The target is a flowering-plant protein of the Bet v I/major latex protein family, and the binder is a nanobody.

Target sequence: MHGQVSNELEVDVPASKVWEIYGTTKLPQLTQEALKDFVEKVEIVGDGGVGSTVKIVFVPGVIPGITWYKKKYTKVDNENRVKETEDVEGGYLDLGFTLYRVRFEIIEKDKDSSIIKSTVEYDLKDEAAANASIISIAPYAKLAQAAKEQLIKTKA

Starting nanobody: EVQLLESGGGLVQPGGSLRLSCAASGFTFDTLYSYWVRQAPGKGPEWVSTINDATGITYYADSVKGRFTISRDNSKNTLYLQMNSLRAEDTAVYYCAKVTVDELGDLSAYRGQGTLVTVSS

The site on the target combines loop residues, notably Phe38 and Pro60 through Gly65, with a mostly helical stretch from Ala130 to Lys142. Numbering runs sequentially along each chain rather than by an antibody scheme. Every structure and binding effect here is computed, not measured.

## Candidate 1: position 107

Problem: The starting nanobody is our parent sequence. Its Leu107, in CDR3, rests against target Phe38, Ala138, Pro139 and Lys142, and its backbone hydrogen-bonds to that lysine. Is L107D beneficial, detrimental or neutral?

Solution: Predicted detrimental. No reliable pose emerges, but a charged carboxylate probably suits this largely nonpolar patch poorly.

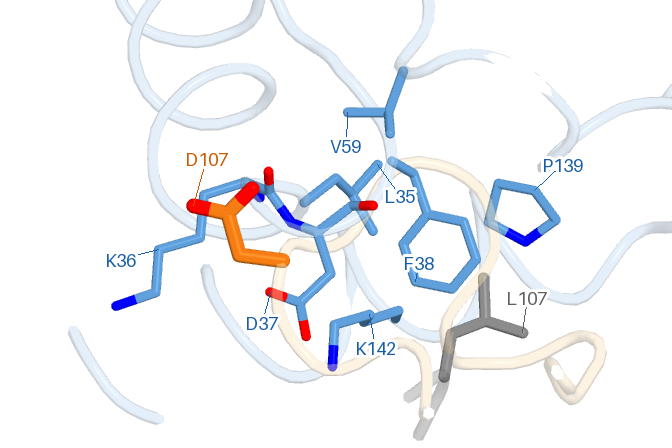
L107D overlaid on the parent pose, with the old side chain gray, the new one orange, and target residues including Phe38, Pro139 and Lys142 blue. Here and below, any dashes link polar atoms that lie close in one sampled model; the text follows the consensus of the predictions, so the two can differ.

## Candidate 2: positions 50, 57 and 108

Problem: Binder Thr50 contacts target Pro64, Ile57 grazes Ala130 and Ser133, and Ser108 grazes Asp37 and Phe38. What would you expect T50W+I57K+S108L to do to binding?

Solution: Probably weaken it, by the prediction. The pose is uncertain. Tryptophan may crowd target Pro64, though any of the replacements could be responsible.

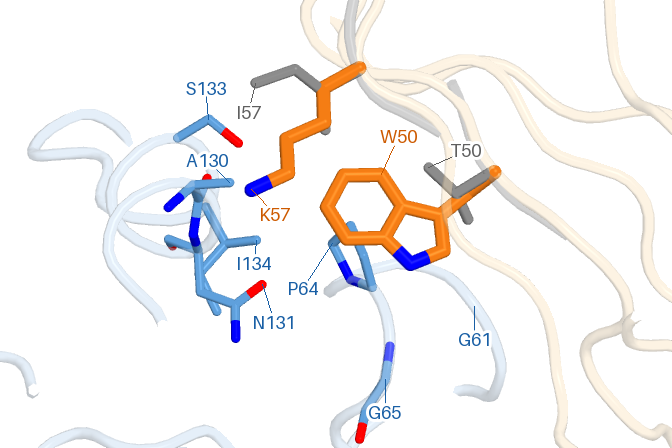
T50W+I57K overlaid on the parent pose near target Pro64, Ala130 and Ser133.

## Candidate 3: positions 33, 57 and 108

Problem: Binder Tyr33, in CDR1, lies against target Pro64 and hydrogen-bonds to the Ile134 backbone, while Ile57 and Ser108 of the binder make only glancing contact. Is Y33G+I57V+S108D worth synthesizing for tighter binding?

Solution: No, it is predicted to bind worse. With no dependable pose, losing the aromatic ring is only one plausible cause.

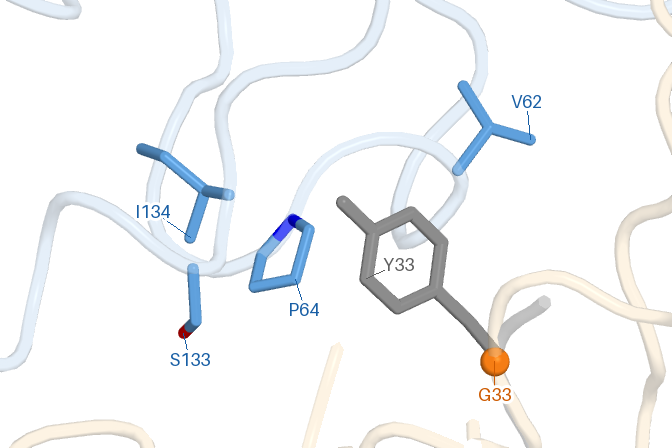
Y33G overlaid on the parent pose near target Pro64 and Ile134.

## Candidate 4: positions 33, 55 and 105

Problem: Binder Tyr33 engages target Pro64 and Ile134, Thr55 has no steady partner, and Gly105 skims Ala138, Ala141 and Lys142. Briefly: Y33F+T55N+G105L and binding?

Solution: A large predicted improvement, so this becomes the parent sequence. Phe33 keeps the contact with target Pro64, Asn55 hydrogen-bonds to Ser133, and Leu105 covers Ala138 and Ala141. Binder Asn52 also bonds to Ser133, while binder Tyr59 moves its hydrogen bond from Ser133 to Asn131. Leucine plausibly fills space over the small alanines, but the credit cannot be divided here.

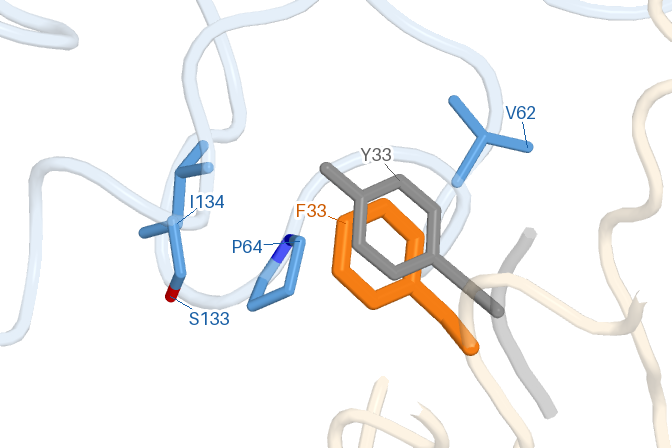
Y33F beside target Val62, Pro64, Ser133 and Ile134.

## Candidate 5: positions 52, 107 and 108

Problem: Binder Asn52 hydrogen-bonds to target Ser133. Leu107 sits against Phe38, Ala138 and Pro139, with a backbone bond to Lys142, and Ser108 brushes Phe38. Which label fits N52P+L107Y+S108V: beneficial, detrimental or neutral?

Solution: Strongly detrimental in the prediction, with no convincing pose. Proline might distort CDR2, or tyrosine might overfill the leucine's place.

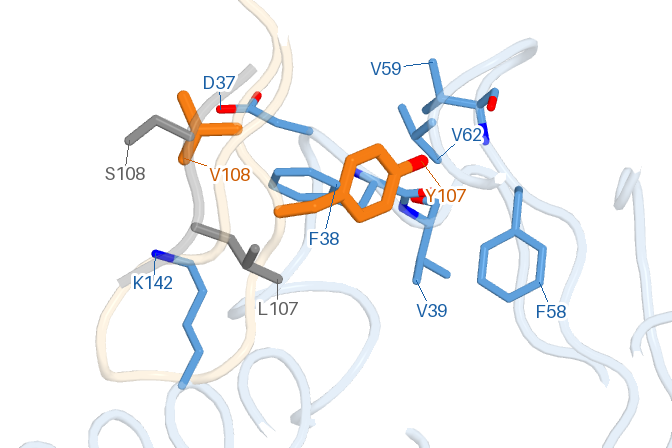
L107Y+S108V overlaid on the parent pose near target Asp37, Phe38 and Lys142.

## Candidate 6: position 52

Problem: Binder Asn52 still hydrogen-bonds to target Ser133. What, if anything, should N52V do to binding strength?

Solution: It is predicted to strengthen it, and the parent sequence now carries this replacement. Val52 only grazes target Ser133 and Ile134, while binder Tyr59 gains packing against Asn131. The lost hydrogen bond appears dispensable. Valine may help settle its neighbors, but its own contacts do not explain the gain.

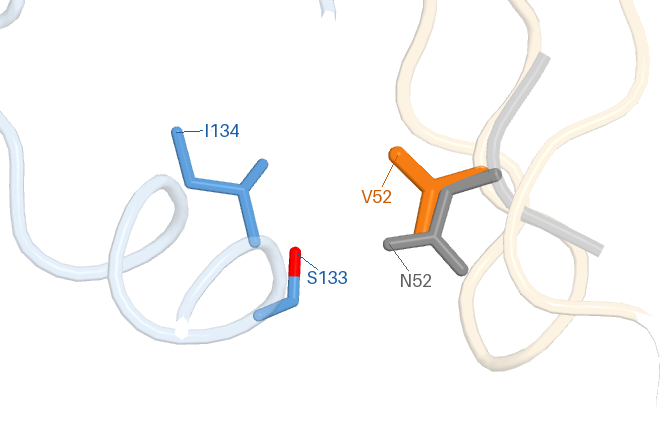
N52V beside target Ser133 and Ile134.

## Candidate 7: position 108

Problem: Binder Ser108 lightly touches target Phe38. If you want tighter binding, is S108F worth making?

Solution: No, its computed binding is far worse. The new ring still only brushes Phe38, and binder Leu105 loses its packing against target Ala138. The added bulk may disturb CDR3.

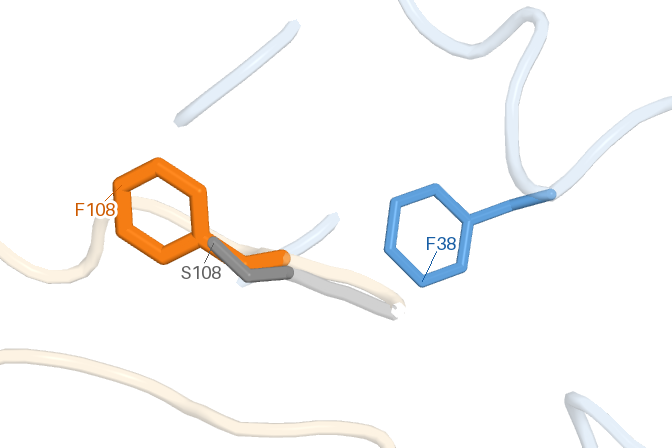
S108F beside target Phe38.

## Candidate 8: positions 50, 101 and 107

Problem: Binder Thr50 meets target Pro64, Val101 skims Ala138, and Leu107 rests against Phe38, Ala138 and Pro139. In brief, how does T50Y+V101L+L107F affect binding?

Solution: It greatly impairs predicted binding, and the pose is unresolved. Each side chain grows, so crowding is a reasonable guess.

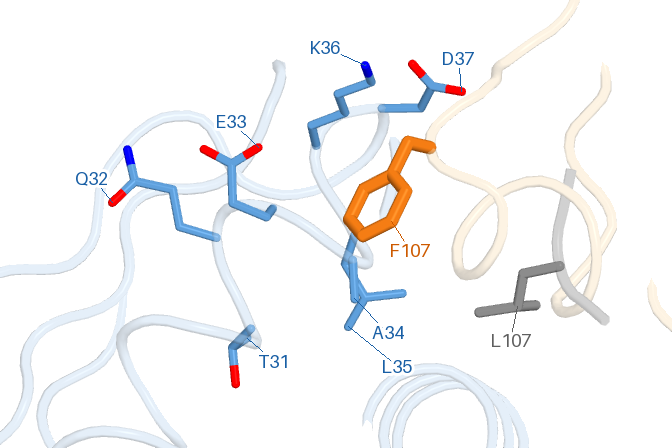
L107F overlaid on the parent pose near target Thr31 through Asp37.

## Candidate 9: position 33

Problem: Binder Phe33 now lies against target Pro64 and Ile134. Would you call F33Y beneficial, detrimental or neutral?

Solution: Detrimental, as modelled. Tyrosine keeps Pro64 but loses the Ile134 packing without recovering its original hydrogen bond, although binder Tyr35 gains contact with target Val62. A hydroxyl may be costly on this nonpolar surface, which suggests that Y33F contributes to candidate 4's gain.

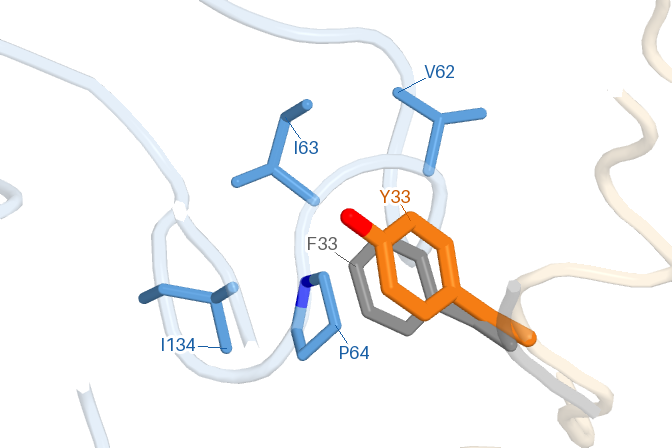
F33Y beside target Val62, Ile63, Pro64 and Ile134.

## Candidate 10: positions 59, 105 and 106

Problem: Binder Tyr59 contacts target Pro64, Asn131 and Ile134, hydrogen-bonding to Asn131. Leu105 covers Ala138 and Ala141, and Asp106 forms a salt bridge with Lys142. What do you expect from Y59L+L105I+D106Q?

Solution: Much weaker predicted binding. Ile105 retains the target alanines, but Leu59 reaches only Pro64 and Gln106 merely grazes Gln145. Binder Tyr35 gains target Val62. The missing tyrosine contacts and salt bridge are the likeliest causes, though neither is tested alone.

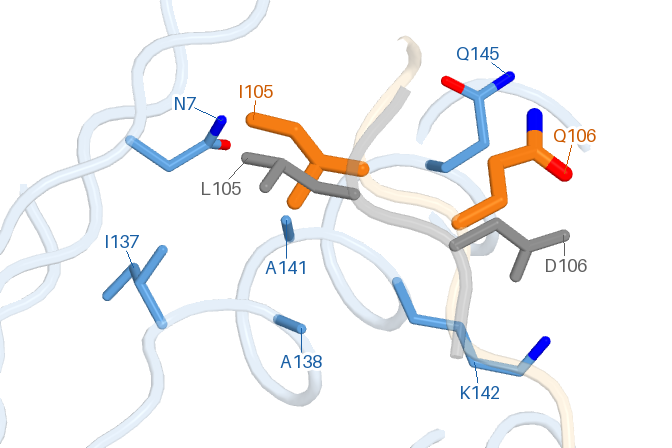
L105I+D106Q beside target Ala138, Ala141, Lys142 and Gln145.

## Candidate 11: position 101

Problem: Binder Val101 hardly touches target Ala138. Would you synthesize V101P in pursuit of tighter binding?

Solution: No, it is expected to bind far worse, and no trustworthy pose results. So slight a contact cannot readily explain this. Proline restricts the backbone and lacks an amide hydrogen, so it may reshape CDR3.

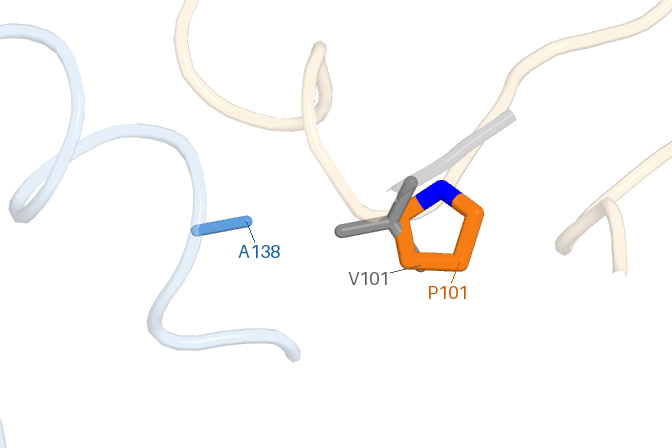
V101P overlaid on the parent pose near target Ala138.

## Candidate 12: positions 55, 106 and 109

Problem: Binder Asn55 hydrogen-bonds to target Ser133, Asp106 pairs with Lys142, and Ala109 sits against Phe38. Quickly: N55S+D106W+A109M and binding?

Solution: A severe predicted impairment. Ser55 keeps the hydrogen bond, Trp106 trades the salt bridge for packing against target Gln145, and Met109 only skims Asp37, Phe38 and Val62. Elsewhere, binder Phe33 exchanges target Ile134 for Val62, Val99 loses Val62, Val52 gains Pro64, and Tyr59 gains Gly65. The lost charge pair and a poorer fit at Phe38 may both matter.

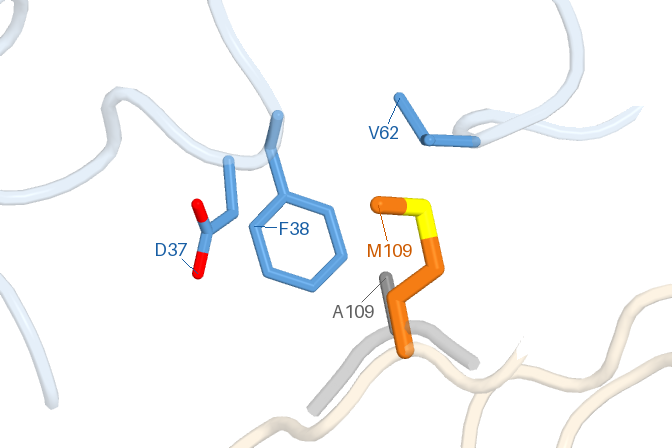
A109M beside target Asp37, Phe38 and Val62.

## Candidate 13: position 33

Problem: Binder Phe33 spans target Pro64 and Ile134. Is F33I beneficial, detrimental or neutral?

Solution: Predicted to be highly detrimental. Ile33 holds no steady contact, and the pose shifts. Since tyrosine also falls short, this position seems to need a ring's reach without a polar tip.

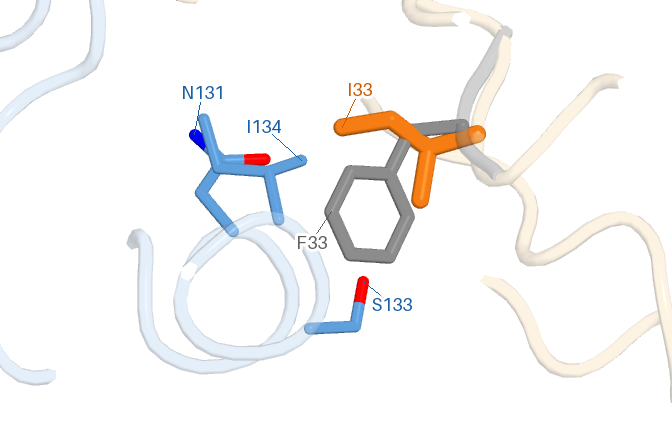
F33I near target Asn131, Ser133 and Ile134, with the parent binder overlaid on the new pose.

## Candidate 14: position 57

Problem: In the parent sequence, binder Ile57 now rests against target Ala130. How would you expect I57W to change binding, if at all?

Solution: The prediction is a sharp weakening. Trp57 still meets Ala130, but the nanobody shifts: its Trp47 loses target Gly65, and its Tyr59 loses packing against Asn131 and Ile134. Accommodating the large ring apparently costs contacts elsewhere.

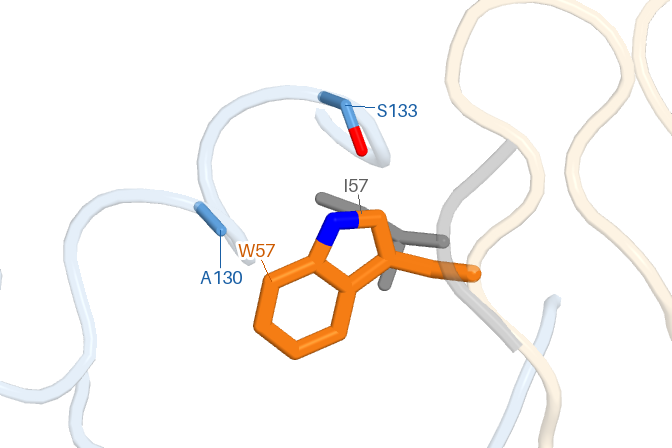
I57W beside target Ala130 and Ser133.

## Candidate 15: positions 50, 105 and 106

Problem: Binder Thr50 touches target Pro64, Leu105 covers Ala138 and Ala141, and Asp106 pairs with Lys142. Is T50R+L105V+D106E worth making for tighter binding?

Solution: No, predicted binding is far worse, with no reliable pose. Arginine may fit poorly beside Pro64, valine has less reach than leucine, and glutamate may misplace the charge. These possibilities cannot be separated.

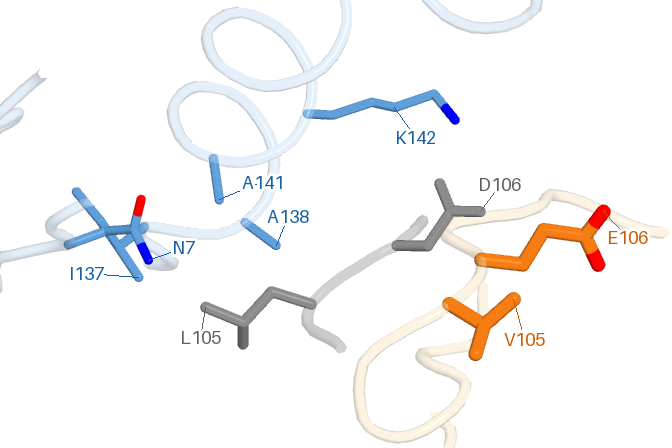
L105V+D106E overlaid on the parent pose near target Ala138, Ala141 and Lys142.

## What the target wants

The best design is candidate 6, which carries Y33F+N52V+T55N+G105L. It has a confidently modelled interface and is predicted to bind far better than the start.

Final sequence: EVQLLESGGGLVQPGGSLRLSCAASGFTFDTLFSYWVRQAPGKGPEWVSTIVDANGITYYADSVKGRFTISRDNSKNTLYLQMNSLRAEDTAVYYCAKVTVDELLDLSAYRGQGTLVTVSS

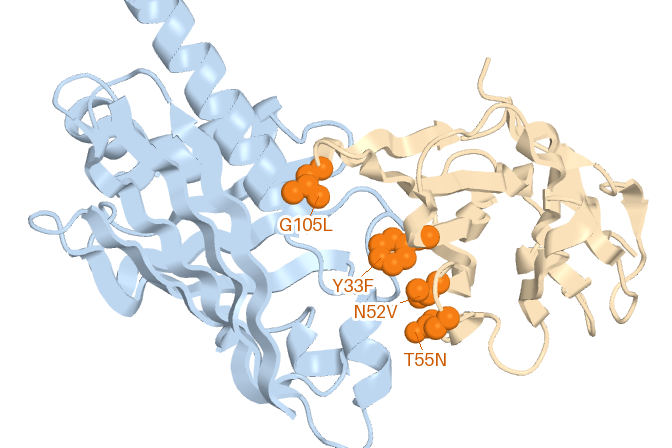
The final complex, with the target pale blue, the binder pale orange, and the side chains of Y33F+N52V+T55N+G105L as orange spheres.

The predictions favor aromatic rings bridging target Pro64 and Ile134: phenylalanine at binder position 33, and tyrosine at 59, which also hydrogen-bonds to target Asn131. Binder Tyr35, Pro45, Trp47 and a compact Thr50 line the target's Pro60 to Gly65 loop. In CDR2, the favored design has a nonpolar Val52, a polar Asn55 for target Ser133, and a moderately sized Ile57 against target Ala130.

In CDR3, the predictions favor aliphatic Val99, Leu107 and Ala109 around target Phe38, Leu105 over the helix alanines, and an acidic Asp106 facing target Lys142. Single replacements support the choices at 33, 52, 57, 101, 107 and 108, while the others rest on modelled contacts or combined changes.

The predictions argue against aspartate at 107, proline at 101, and large rings at 57 or 108. They also suggest caution with bulk at 50. A residue that makes little contact does not necessarily have room to grow.